# Mutations at the interface of a minibinder with a PglD N-terminal domain-containing protein

Target sequence: MRLKPKSKKEKLIILGASLFAVEVADYISRIDDYELVGFVEGIQRERCHETLLGLPVIWIDDVAKLGSSYKAVCAVGTTKRKHFIQQAVSLGLEFATIVHPGAQVSCTTKLGNGTIVSPGAVVAASTTIGCHAILNRGCLIGHHVEIGDYVTISPGANIAGKSRIGDLCYVGMGAVILDGISVGNRSVVGAGSVVTKDVPCSVQVLGIPAYISKEIRE

Starting minibinder sequence: GYDPDEVLDYARSAYADGKIKDSEDLWLWLDASIAYYNYKNFGIDKEYFEELLEELVKLVERLKRQ

The target is a bacterial PglD N-terminal domain-containing protein, possibly represented here by one domain. Helix 1 of the 66-residue starting binder lies against target Arg45 and Cys48 to Thr51. Helix 2 covers target Val37, Leu55, Pro56 and Ile58 and reaches Lys65, while helix 3 meets the target's N-terminal segment.

All structures and binding outcomes described here come from computation rather than experiment. Each variant is built on, and compared with, the best design so far, called the incumbent.

## The His49 region and the Pro56 patch

If Asp17 to Gln is engineered into the binder, the target is predicted to find it a looser partner. Asp17, in helix 1, hydrogen-bonds to target His49, whereas glutamine only grazes that residue. The short carboxylate probably suits the histidine better than a longer, neutral amide does in this pose. The mutation is not kept.

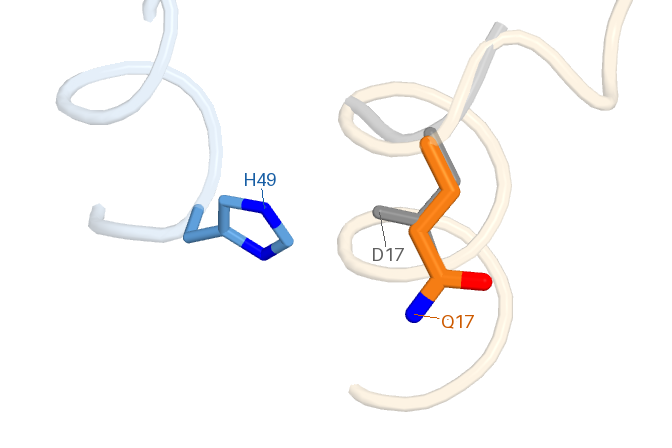
Binder Asp17 to Gln beside target His49, with the old side chain in gray, the new one in orange and the target in blue. Dashes in these pictures mark polar contacts in a single prediction; some don't hold up in repeat predictions, and the text doesn't count them.

The combination of Arg12 to Gln, Lys21 to Tyr, Ile34 to Leu and Tyr37 to Asn is predicted to be strongly unfavorable for binding. In helix 1, Arg12 hydrogen-bonds to the backbone of target His49 and lies along His49, Glu50 and Thr51. Gln12 bonds instead to the target backbone at Cys48 and Val57, and binder Tyr15, Ala16 and Asp17 lose bonds to target Arg45 or His49. In the binder's loop, Tyr21 keeps the backbone bond to target Lys65. In helix 2, Leu34 moves from target Val37 to Glu35, and Asn37 loses target Gly54. Disruption around helix 1 is a plausible cause, but no mutation is isolated.

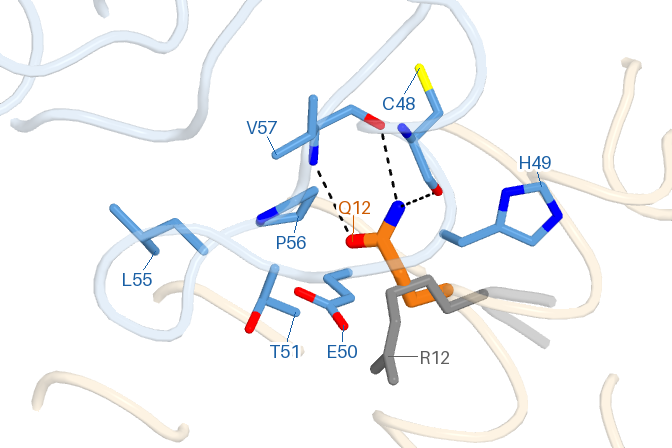
Binder Arg12 to Gln, with target Cys48 to Thr51 and Leu55 to Val57.

The predicted affinity class for Arg12 to Gln, Ala16 to Ser, Trp27 to Asp and Glu51 to Ala together is compromised. The pose shifts: binder Gln12 again bonds to target Cys48 and Val57, and binder Ser16 trades a backbone bond to target Arg45 for a bond to His49. In helix 2, Asp27 gives up the tryptophan's contacts with target Arg2 and Lys65. Position 51, in helix 3, is peripheral before and after. The cost cannot be divided among these changes.

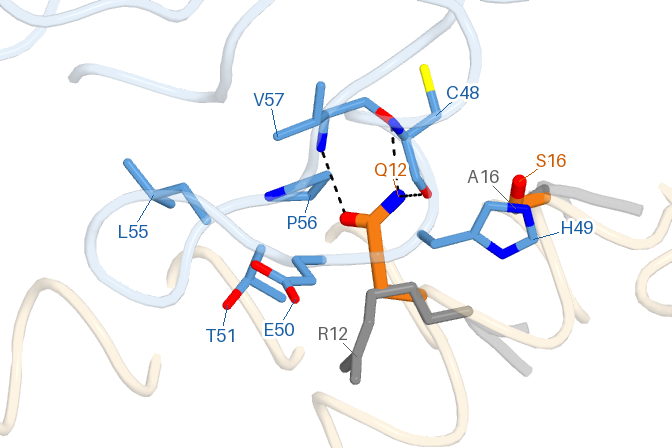
Binder Arg12 to Gln and Ala16 to Ser, with target residues including Cys48, His49 and Val57.

As a result of Trp29 to Met, Asp31 to Gln, Ile34 to Val and Tyr48 to Trp, predicted affinity decreases sharply. In the incumbent's helix 2, Trp29 covers target Pro56 and Ile58, Asp31 forms a salt bridge with target Arg2, and Ile34 touches target Val37. Tyr48, in helix 3, rests on target Leu3 to Pro5. The variant cannot be placed reliably on the target, so its contacts are unknown.

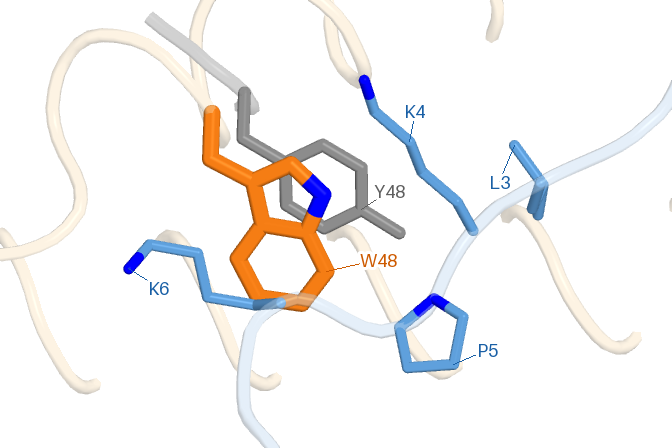
Binder Tyr48 to Trp, with target Leu3, Lys4, Pro5 and Lys6.

Taken as a set, Arg12 to Trp, Asp17 to Ile, Glu24 to Lys and Tyr37 to Arg appear to disfavor modelled binding greatly. Hydrophobic groups replace both side chains that hydrogen-bond to target His49. Helix 2 gains positive charges where it bonded to the backbone of target Met1 and lay against Gly54 and Leu55. No dependable pose emerges, and the starting design remains the incumbent.

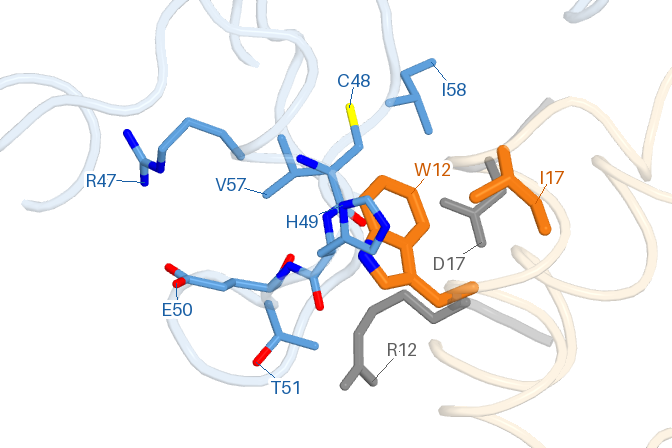
Binder Arg12 to Trp and Asp17 to Ile, overlaid on the incumbent's pose near target Arg47 to Thr51.

## Helix 2 beside target Lys65

The mutation Trp27 to Arg is classified, by prediction, as affinity-enhancing. Arginine preserves the tryptophan's hydrogen bond to the backbone of target Lys65, as either side chain can donate to a carbonyl. Packing against target Arg2 disappears, along with the salt bridge from binder Asp31 to that residue. These losses do not explain the gain. The variant becomes the incumbent, and Arg27 is carried forward.

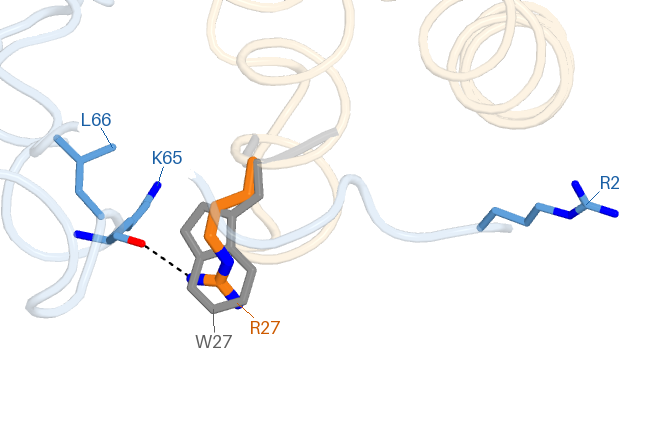
Binder Trp27 to Arg, with target Arg2, Lys65 and Leu66.

## Helix 1 against target Cys48 and His49

With Ala16 to Leu engineered into the binder, the target is expected to find it a much looser partner. Leucine still contacts target Cys48 and His49, but the backbone bond to Arg45 is lost, and binder Arg12 no longer lies along target His49 to Thr51. New helix 2 contacts with target Lys65 and Tyr70 do not compensate. The added bulk probably disturbs the seating of helix 1.

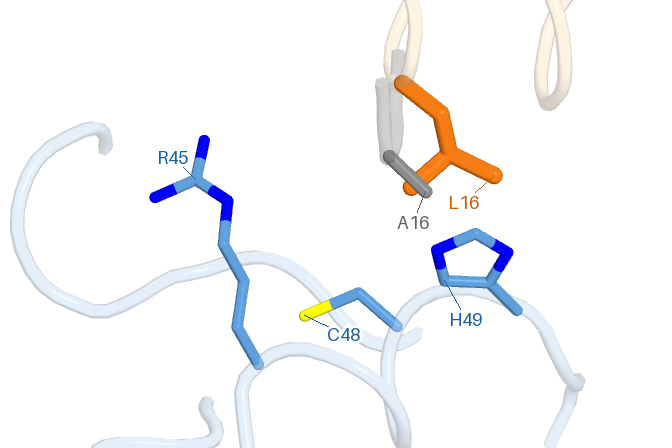
Binder Ala16 to Leu, with target Arg45, Cys48 and His49.

Ala16 to Gly is predicted to be roughly neutral for binding. The methyl group's packing against target Cys48 and His49 goes, but the backbone bond to Arg45 stays, and binder Gly16 and Asp17 gain backbone bonds to target His49. These changes may offset each other. The incumbent keeps alanine.

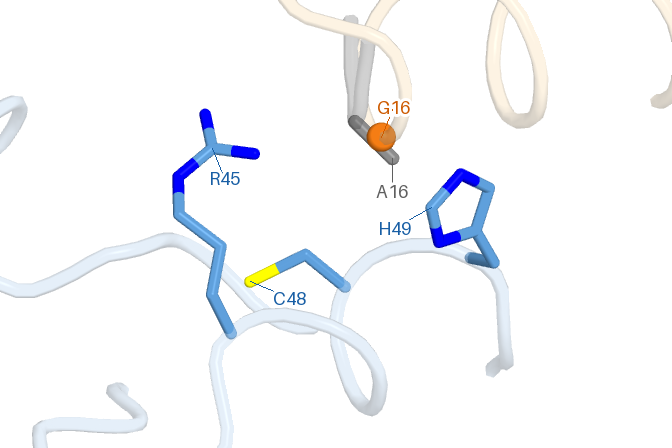
Binder Ala16 to Gly, with target Arg45, Cys48 and His49.

For Ala16 to Trp, Lys21 to Trp, Tyr37 to Met and Tyr48 to Asp, the computed affinity class is compromised. Binder Trp16 spreads over target Arg45, Glu46, Cys48 and His49 but loses the backbone bond to Arg45, while binder Arg12 leaves target Thr51. Elsewhere on the binder, Trp21 retains the backbone bond to target Lys65, Met37 loses target Leu55, and Asp48 disengages from target Leu3 and Lys4. The decline is milder than with Leu16 alone, so size at position 16 does not by itself explain the ranking.

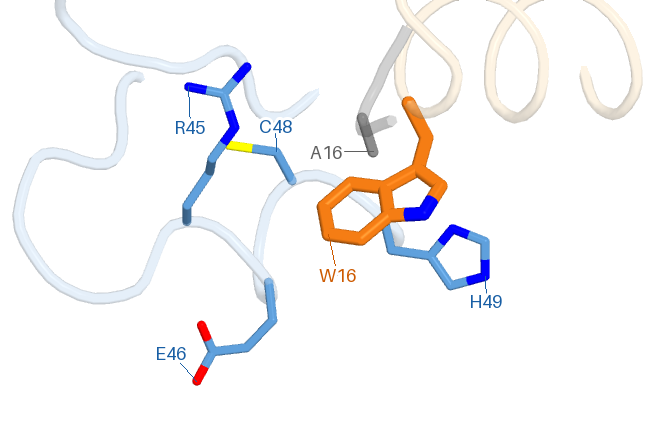
Binder Ala16 to Trp, with target Arg45, Glu46, Cys48 and His49.

As a result of Asp17 to Leu, modelled affinity falls steeply. Leucine rests against target His49 but cannot supply the aspartate's hydrogen bond. Together with the glutamine result, this suggests that a short acidic side chain suits this position better than nonpolar contact does.

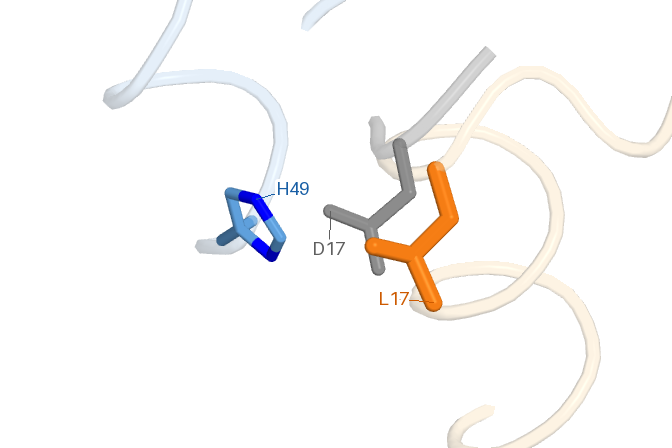
Binder Asp17 to Leu, with target His49.

## The faces of helices 1 and 2

Taken on its own, Ser23 to Lys appears binding-neutral in the prediction. Both side chains contact target Lys65 from helix 2. Lysine's flexibility may let it keep the like charges apart. The incumbent is unchanged.

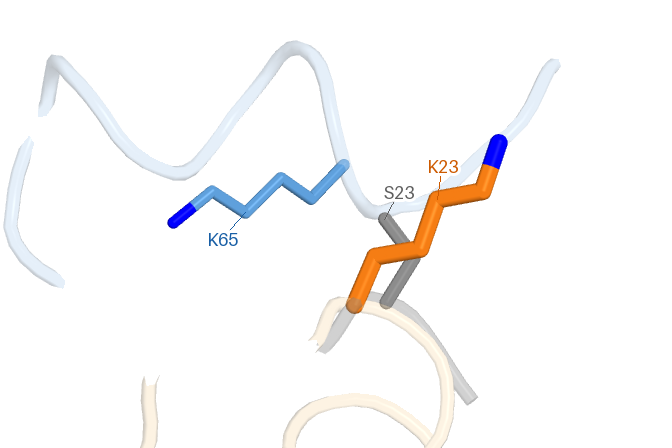
Binder Ser23 to Lys, with target Lys65.

The variant carrying Arg12 to Asp, Ser13 to Glu, Ile34 to Ser and Tyr48 to Leu has a computed classification of strongly affinity-reducing. No trustworthy pose is obtained. Binder Ser13 had only brushed target His49, while binder Ile34 and Tyr48 had touched target Val37 and the N-terminal segment, respectively. The new acids in helix 1 remove the arginine's contacts and might repel target Glu50, although neither effect is isolated.

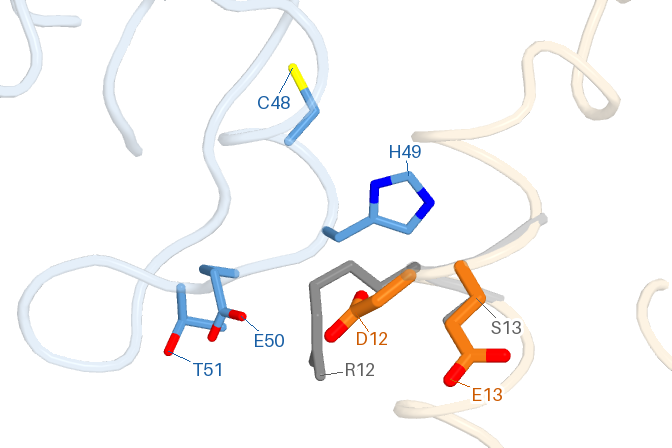
Binder Arg12 to Asp and Ser13 to Glu, overlaid on the incumbent's pose near target Cys48 to Thr51.

If Arg12 to Ala, Ala16 to Phe, Lys21 to Tyr and Leu30 to Asn are introduced, the target is predicted to find the binder a far looser partner. The pose is again uncertain. Plausible liabilities are the truncated arginine, a bulky ring facing target Cys48 and His49, and a polar amide where Leu30 of helix 2 covered target Pro56. The loop position bonds through backbone and may matter less.

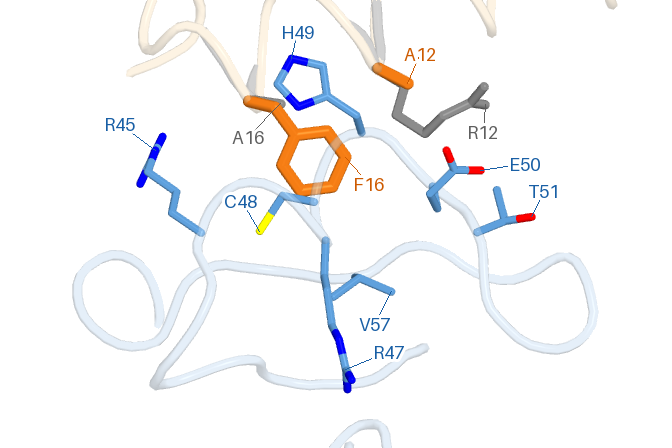
Binder Ala16 to Phe and Arg12 to Ala, overlaid on the incumbent's pose near target Arg45 and Arg47 to Thr51.

Together, Arg12 to Lys, Arg27 to Val, Leu28 to Val and Glu51 to His are computed to be highly unfavorable for binding. The variant has no reliable placement. Binder Lys12 keeps the charge but lacks the guanidinium group, and the Val27 side chain cannot hydrogen-bond to target Lys65. The incumbent's Glu51 forms a salt bridge with target Arg2 that histidine cannot reproduce, whereas its Leu28 scarcely reaches target Met1. Several losses could therefore contribute.

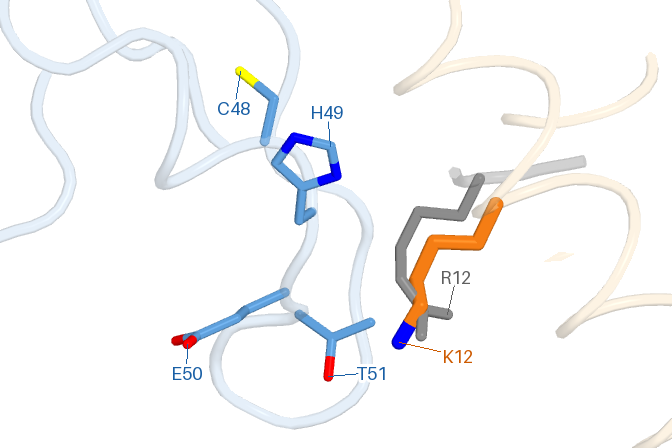
Binder Arg12 to Lys, with target Cys48, His49, Glu50 and Thr51.

The predicted affinity class for Trp29 to Tyr is essentially unaltered. Either ring, projecting from helix 2, lies against target Pro56. Aromatic faces commonly pair well with proline, and the smaller ring seems sufficient. The incumbent retains tryptophan.

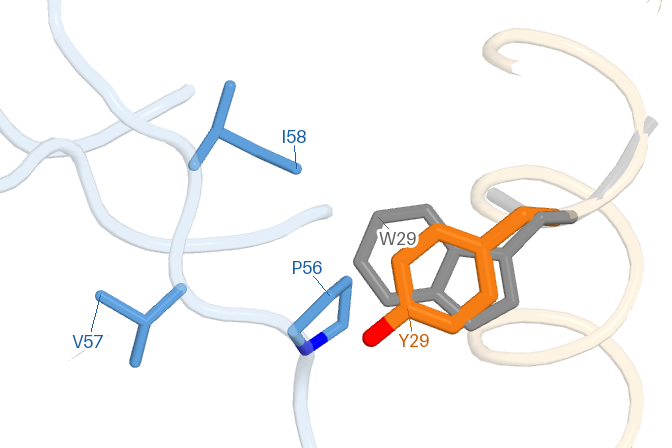
Binder Trp29 to Tyr, with target Pro56, Val57 and Ile58.

As a result of Ser13 to Lys, Ala16 to Gly, Ser23 to Lys and Ile34 to Gly, predicted affinity increases greatly. In helix 1, Lys13 makes no lasting contact and Gly16 only skims target Cys48 and His49. Binder Tyr15 loses target Arg45 and Cys48, and binder Asp17 loses its bond to target His49, which is thus dispensable in this background. In helix 2, Lys23 still meets target Lys65. Gly34 largely vacates target Val37, which binder Leu30 now contacts, while binder Arg27 and Asp31 gain packing against target Tyr70 and Lys11, respectively.

Removing the isoleucine side chain may let helix 2 settle more closely. Gly16 and Lys23 are each neutral alone, which points to Gly34, Lys13 or a joint effect without distinguishing among them. All four mutations are carried forward.

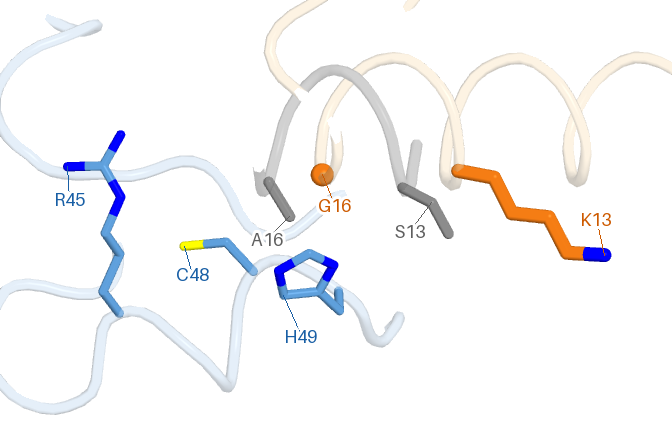
Binder Ala16 to Gly and Ser13 to Lys, with target Arg45, Cys48 and His49.

## The interface as a whole

The best design combines Ser13 to Lys, Ala16 to Gly, Ser23 to Lys, Trp27 to Arg and Ile34 to Gly. It is predicted to bind far better than the start, with a confidently modelled interface.

Final sequence: GYDPDEVLDYARKAYGDGKIKDKEDLRLWLDASGAYYNYKNFGIDKEYFEELLEELVKLVERLKRQ

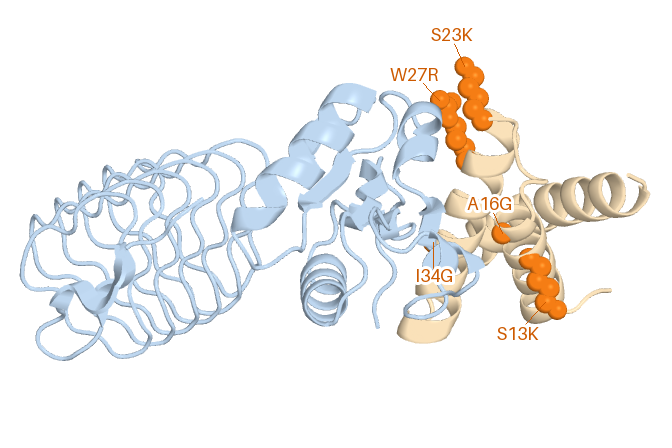
The final complex, with the target in pale blue, the binder in pale orange and side chains that differ from the start as orange spheres.

On helix 1, the predictions favor Arg12 along target His49 to Thr51. Every variant replacing it fares worse, although each carries other mutations. Binder Tyr15, never varied, contacts target Ile58 and hydrogen-bonds to Trp59 and Asp62. Alanine or glycine suits binder position 16, and aspartate is preferred to glutamine or leucine at 17.

On helix 2, the favored design covers target Val37, Leu55 and Pro56 using an aromatic ring at 29 together with binder Leu30, Ser33 and Tyr37. Binder position 34 needs no side chain in the final combination. At the polar edge, binder Arg27, the only individually isolated gain, bonds to the backbone of target Lys65 and Leu66, while binder Asp31 pairs with target Lys11 and Tyr70. The predictions argue against bulk at binder position 16, a hydrophobic side chain at 17 and, less certainly, replacing Arg12.